Student: What is the target, and where does the binder sit on it?

Tutor: It is barstar, the barnase inhibitor, from Microlunatus, possibly just one domain of the protein. The site is a largely hydrophobic helical surface bordered by strand and loop residues.

Student: Here is the target sequence: MSGLRGGVRRVLGPAEEVGALLAEDGWDVGLVPRAGDDAALWDGLTSALALPGWFGRNLDALEEALHDLERPTALVVAAWWAYATARPDRWASLLELLTGRSAEEPPLLVVLAD

And here is the starting nanobody: QVQLVESGGGLVQAGGSLRLSCTASGYTDLIDILAWYRQAPGKERELVAAIADFGRTQYADSVKGRFTISRDNTKNTVSLQMDSLKPEDTAVYYCNAMNFEDEEGRVQLFWGQGTQVTVSS

Predicted starting complex, target first:
Amino acid sequence: MSGLRGGVRRVLGPAEEVGALLAEDGWDVGLVPRAGDDAALWDGLTSALALPGWFGRNLDALEEALHDLERPTALVVAAWWAYATARPDRWASLLELLTGRSAEEPPLLVVLAD
Amino acid sequence: QVQLVESGGGLVQAGGSLRLSCTASGYTDLIDILAWYRQAPGKERELVAAIADFGRTQYADSVKGRFTISRDNTKNTVSLQMDSLKPEDTAVYYCNAMNFEDEEGRVQLFWGQGTQVTVSS
């Protein structure tokens, strides 16, 4: 067993450094840059997960995309509190969706970097 | 669970100052993010200022240089010093506490009841 386990965790440290360590451990790493609004968040998620141009940019579309992951994936969210404070209710909904997916296979690890 | 009690709102003339305070109780650990939001009639609620447990702050552009957020972690109190107030600052101001539960990956959001700030010309 590889020992790669999903989950959602807050970490202290720069997102790029955390991402590099996770890549060494066998994760496919996607970095979501600091996002101050919805457009930046969806741009970041699209880039971090290499989603196609037809991606719907909503939670239902994201849930489907996450179920299609084929490898252990780590999503590292830089400066997570920027979006969290800009859109706290939407942040809570997003995190609930990510948490639900993180319990499934292949593993999804979500890292909330400062 | 966190309970938020706000104080310090009121009526003030343009150019004046107010200090809002909010005490979070019923929680023994350090609160991750404490923030102030505001909502004026006919507008969406917007972030005014936030302060994280690691000390970093964030301000809306419209209040930078005039408002200062601070927190007292021993009392779980967040304050907003509002200087050089303008009529455009008139709104209901809401305290917010956000906690992230590492093991369960859940965000807990708690809102105060709101305190009115009215800035007259």

How should I read the results?

Tutor: All structures and outcomes here are computed from modelled interfaces, not measured. Numbering runs sequentially along each chain, with no antibody scheme. Each design is compared with the parent sequence, the best so far, and substitutions are always in the binder.

Student: What does F100→V do in CDR3?

Tutor: F100 lies against the target's V8, R10, L95 and L112. The design scores level with the parent sequence. Valine keeps L95 and reaches W80, while the binder's E103 gains a backbone hydrogen bond to V8, which may offset the lost contacts.

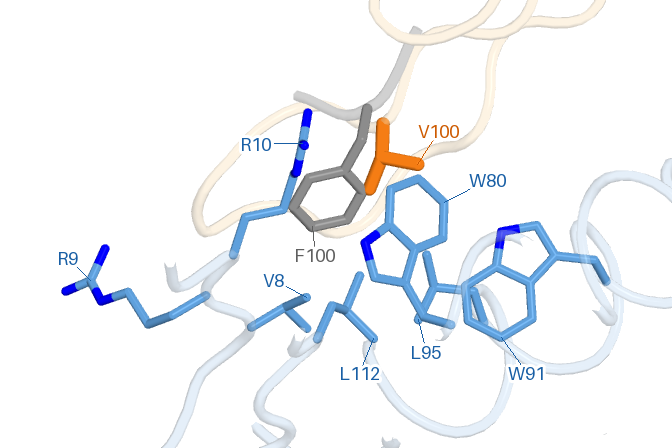
F100→V near the target's V8, R10, W80 and L95, with the old side chain gray, the new one orange and target residues blue. These views use one predicted model apiece and draw its polar contacts as dashes; the text counts only contacts that most of the models share.

Student: And L109→F, further along CDR3?

Tutor: L109 rests on the target's P88 and D89. Predicted binding is weaker. Phenylalanine keeps only P88, so a rigid ring probably follows this surface less well than leucine.

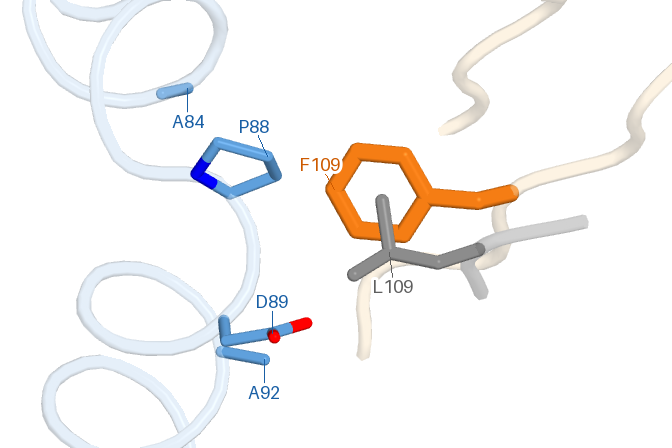
L109→F beside the target's P88, D89 and A92.

Student: What about I33→V in CDR1?

Tutor: I33 nestles among the target's W80, W81 and T85. This design scores below the parent sequence. Valine retains only W80, suggesting that isoleucine's extra carbon helps span the patch.

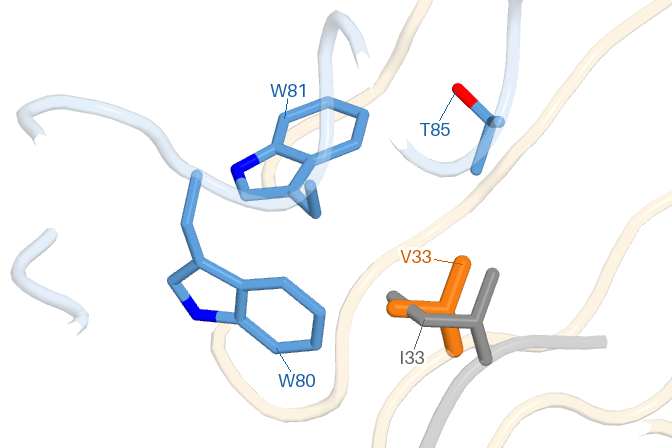
I33→V with the target's W80, W81 and T85.

Student: How does A52→V + G105→D fare?

Tutor: A52 in CDR2 touches the target's W81, and the backbone of G105 in CDR3 hydrogen-bonds to its T99. The pair gives weaker predicted binding. V52 still meets W81, but D105 only grazes T99. The lost hydrogen bond may matter, though neither substitution can be blamed separately.

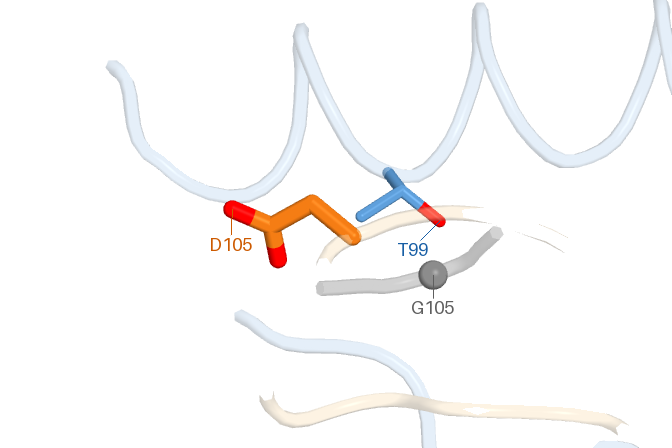
G105→D near the target's T99, with the old binder laid onto the new pose.

Student: What happens with M98→F + F100→V?

Tutor: M98 in CDR3 contacts the target's A84, P88 and W91, while F100 covers V8, R10, L95 and L112. The design scores far below the parent sequence. F98 touches only W80, and V100 just brushes V8. Since F100→V alone is neutral, the cost presumably comes from F98 or from the combination.

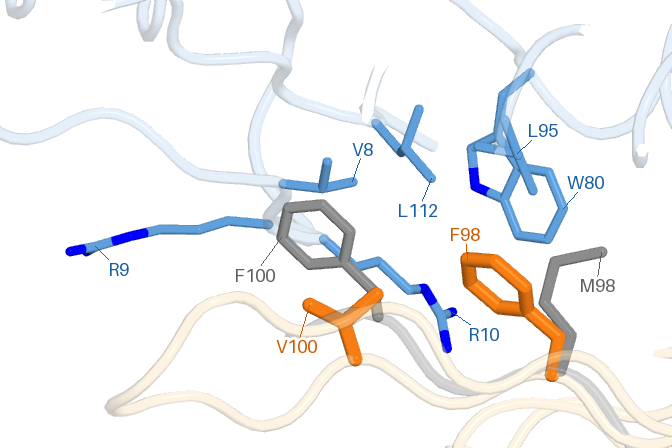
M98→F + F100→V near the target's V8, W80 and L95, with the old binder laid onto the new pose.

Student: And F100→W?

Tutor: Again the starting point is phenylalanine against the target's V8, R10, L95 and L112. Predicted binding comes out weaker. Tryptophan touches the same residues, so the contacts don't explain the drop; its bulk may simply fit less comfortably.

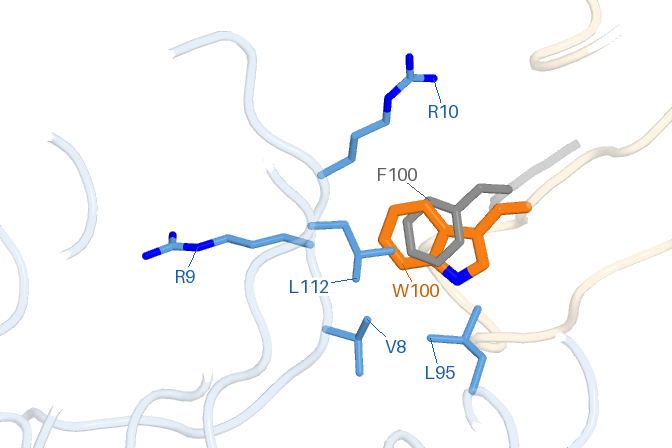
F100→W with the target's V8, R10, L95 and L112.

Student: What does R56→F + T57→Y do in CDR2?

Tutor: R56 lies along the target's W81, which T57 hardly reaches. Predicted binding is essentially unchanged. F56 keeps W81 and adds the target's D114, while Y57 makes no lasting contact. Position 56 apparently can do without its charge.

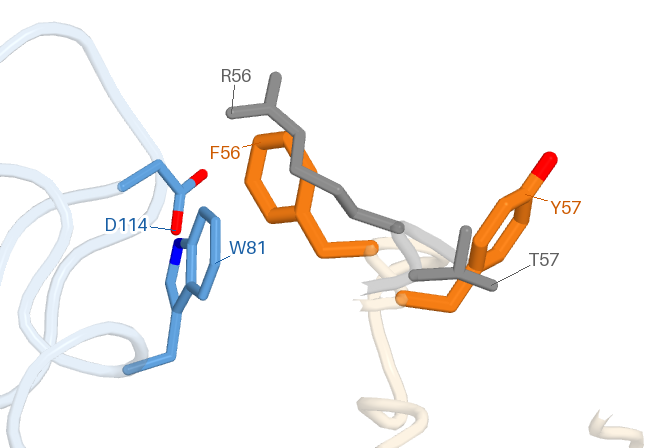
R56→F + T57→Y near the target's W81 and D114.

Student: How about A52→L?

Tutor: A52 offers the target's W81 only a methyl group. The design scores above the parent sequence and takes its place. Leucine also contacts W81 and probably covers more of the ring, although the binder's I33 loses touch with it.

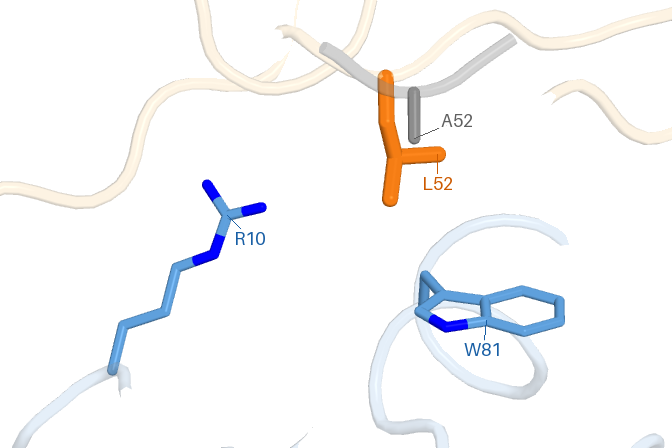
A52→L beside the target's R10 and W81.

Student: With L52 in place, what does L34→M + F100→V do?

Tutor: L34 in CDR1 has no persistent target contact, and F100 now touches the target's V8, L95 and L112. The scores are about equal. M34 also stays off the target, while V100 trades V8 for W80, so a smaller hydrophobic residue again seems adequate here.

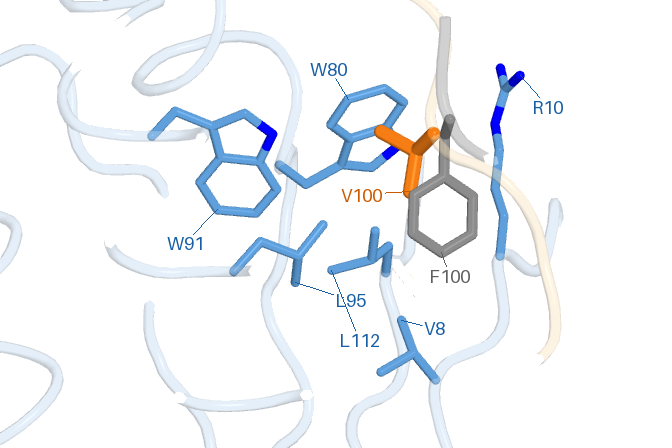
F100→V among the target's V8, W80, L95 and L112.

Student: And L52→Y?

Tutor: L52 sits against the target's W81. Predicted binding is much weaker. Tyrosine keeps W81 and adds T85, so lost contact at this position isn't the explanation. Its ring may be too bulky, or its hydroxyl awkward to bury.

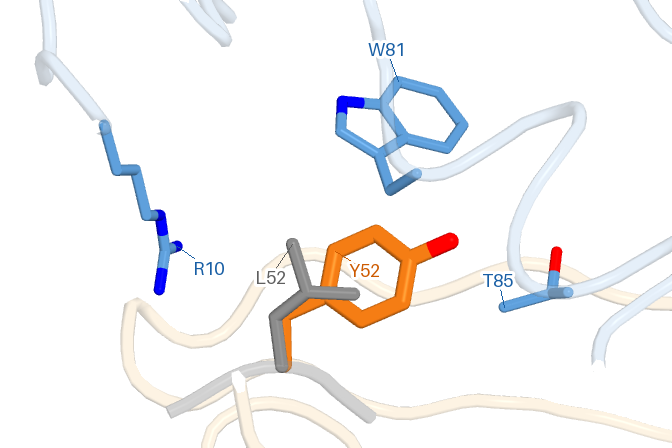
L52→Y with the target's R10, W81 and T85.

Student: What about E104→V in CDR3?

Tutor: E104 only skims the target's T99. The design scores much like the parent sequence. Valine is just as peripheral, which probably explains why removing the charge matters little.

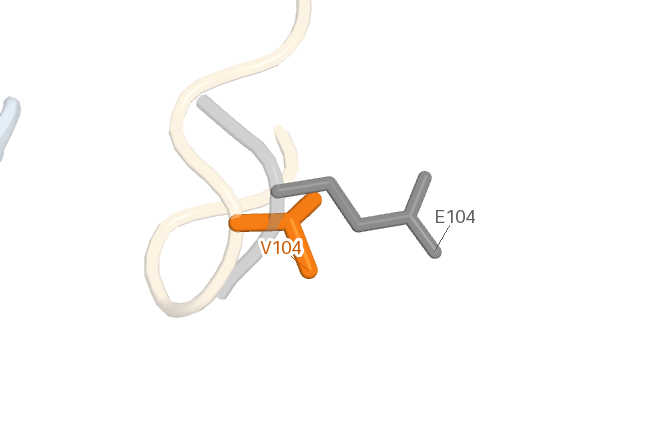
E104→V, with no target residue close enough to be drawn.

Student: What follows from I33→K?

Tutor: In this parent sequence, I33 contacts the target's W80 and T85. The design scores far below it. Lysine keeps only T85, and the binder's D53 loses its salt bridge to the target's R10, though other salt bridges form. A charge likely suits this tryptophan-lined patch poorly.

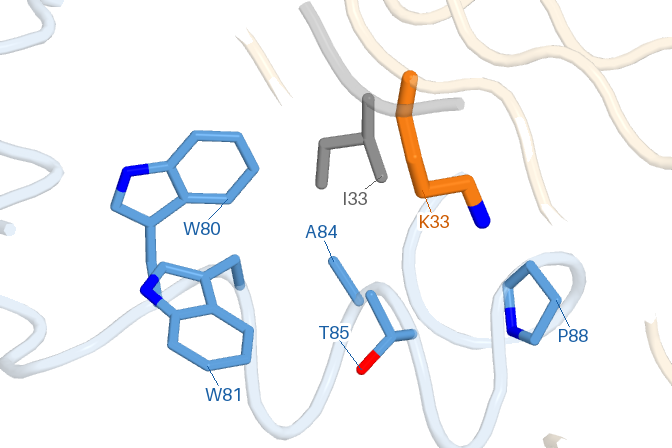
I33→K near the target's W80, W81 and T85.

Student: And L109→K?

Tutor: L109 leans on the target's P88 and D89. Predicted binding becomes much weaker. Lysine keeps both and even forms a salt bridge with D89, while the binder's M98 loses the target's W91. An exposed ion pair may not repay the loss of leucine's hydrophobic fit.

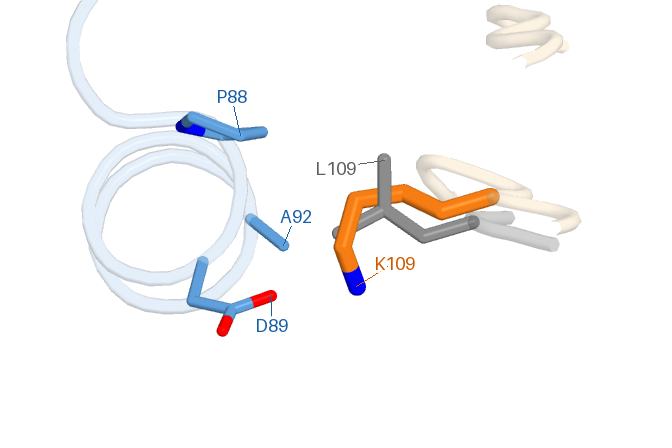
L109→K with the target's P88, D89 and A92.

Student: What does V107→W do in CDR3?

Tutor: V107 touches the target's W91, A92 and L95. There is no clear change in predicted binding. Tryptophan adds W80, but the binder's M98 loses W91 and G105 loses its hydrogen bond to T99, so gains and losses may cancel.

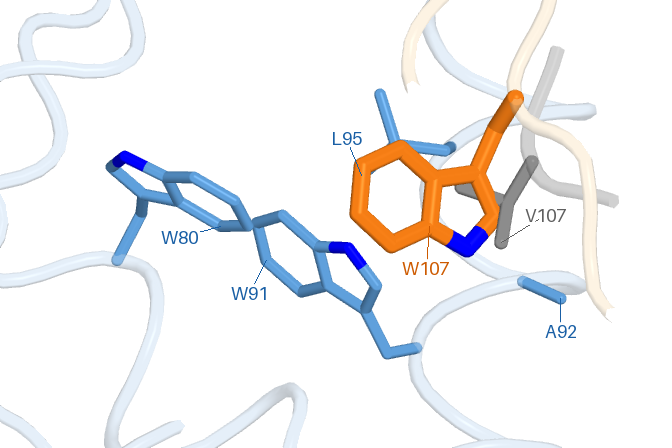
V107→W against the target's W80, W91, A92 and L95.

Student: How does F54→Y + D102→E fare?

Tutor: F54 in CDR2 now rests on the target's L12, and D102 in CDR3 makes only glancing contact with its V8 and R9. Predicted binding is stronger, and both substitutions join the parent sequence. Y54 keeps L12 and hydrogen-bonds to the target's D114. The longer E102 lies along R9 and hydrogen-bonds to the backbone of R10. Either or both could account for the gain.

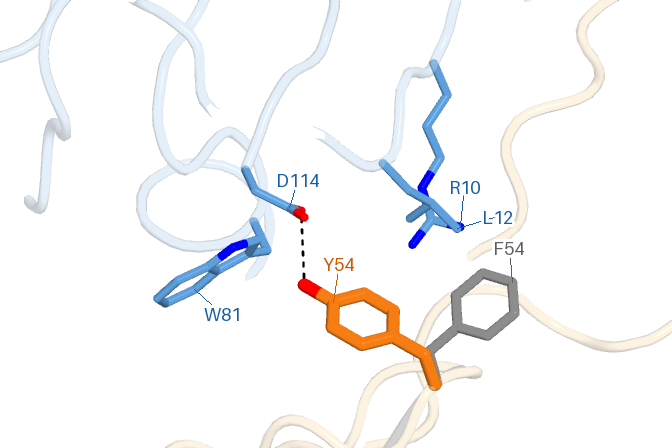
F54→Y near the target's R10, L12, W81 and D114.

Student: From there, what about E102→V + G105→N?

Tutor: E102 has those contacts with the target's R9 and R10, and G105 its backbone hydrogen bond to T99. This design scores far below the parent sequence. V102 scarcely reaches V8, and N105 touches T99 without the bond. Losing these polar anchors is a plausible cause, but the two effects can't be separated.

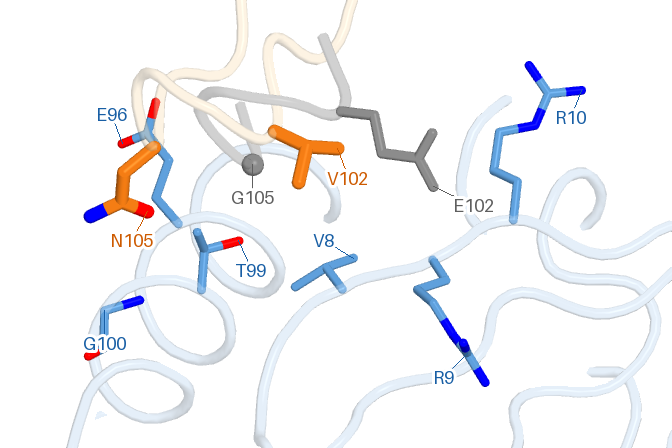
E102→V + G105→N near the target's V8, R9, R10 and T99.

Student: And D32→R + G105→D?

Tutor: D32 in CDR1 forms a salt bridge with the target's R10, and G105 bonds to T99. The design ties with the parent sequence, or nearly so. R32 puts a positive charge near R10, and D105 touches T99 without the hydrogen bond. New CDR2 contacts with the target's W80 and D114 may compensate. Neither original interaction looks indispensable.

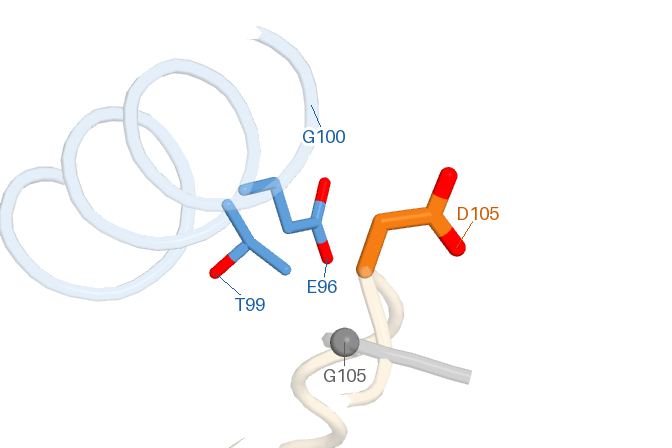
G105→D near the target's E96, T99 and G100, with the old binder laid onto the new pose.

Student: What does M98→F do by itself?

Tutor: M98 lies against the target's A84, P88 and W91. The design scores above the parent sequence and replaces it. F98 meets W80, W91 and L95, an aromatic and aliphatic cluster that should suit a phenyl ring, and the binder's W111 gains a hydrogen bond to the target's D89. The earlier pairing with V100 hints that F98 needs F100 nearby, but the parent sequences also differ at 52, 54 and 102.

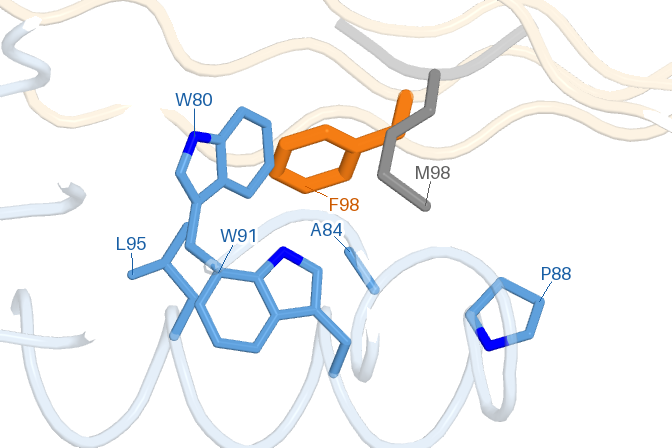
M98→F among the target's W80, A84, P88, W91 and L95.

Student: And L52→F?

Tutor: L52 still contacts the target's W81. Predicted binding is weaker. Phenylalanine keeps W81, but the binder's I33 loses it, and A50 loses the target's T85. As with tyrosine, a ring may crowd this spot.

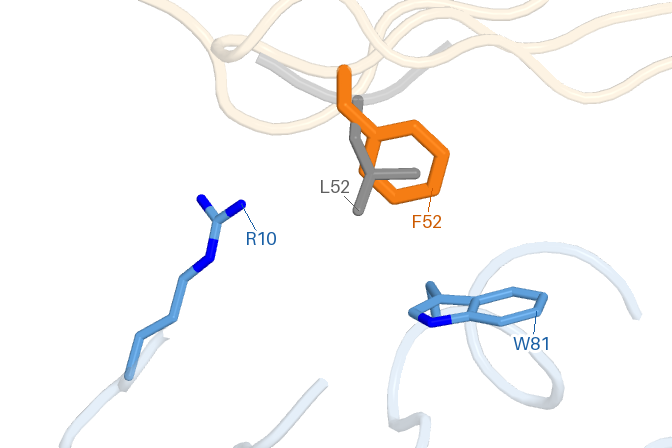
L52→F beside the target's R10 and W81.

Student: Which design is best overall?

Tutor: The one carrying A52→L + F54→Y + M98→F + D102→E. It scores far above the starting nanobody, and its interface is predicted with confidence.

Its sequence is: QVQLVESGGGLVQAGGSLRLSCTASGYTDLIDILAWYRQAPGKERELVAAILDYGRTQYADSVKGRFTISRDNTKNTVSLQMDSLKPEDTAVYYCNAFNFEEEEGRVQLFWGQGTQVTVSS

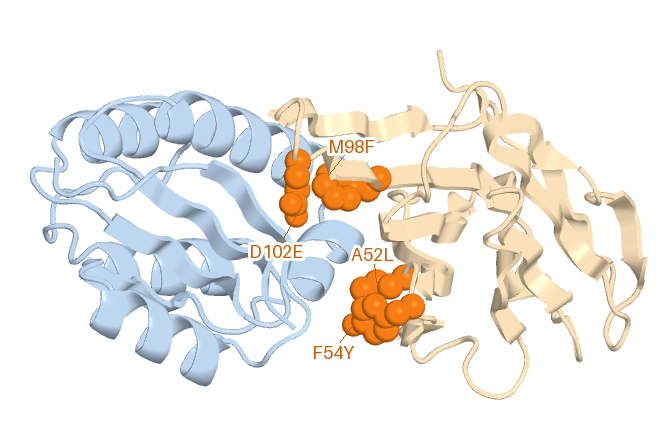
The whole final complex, with the target pale blue, the binder pale orange and side chains that differ from the start as orange spheres.

Student: So what does this target want from a binder?

Tutor: The predictions favor well-fitted hydrophobic side chains over the helices: isoleucine at binder position 33 and leucine at 52 around the target's W80, W81 and T85; phenylalanine at 98 against W80, W91 and L95, with F100 retained; and leucine at 109 on P88. Framework residues Y37, R45 and W111 add polar contacts to the target's T85 and D89. At the rim, the predictions favor Y54 and E102 as a pair, reaching the target's D114 and the backbone of R10.

Positions 34, 56, 57, 104 and 107 tolerate the substitutions tried. The models disfavor lysine at 33 or 109, valine at 33, phenylalanine or tyrosine at 52, phenylalanine at 109 and tryptophan at 100, along with the pairs V52 with D105, F98 with V100, and V102 with N105.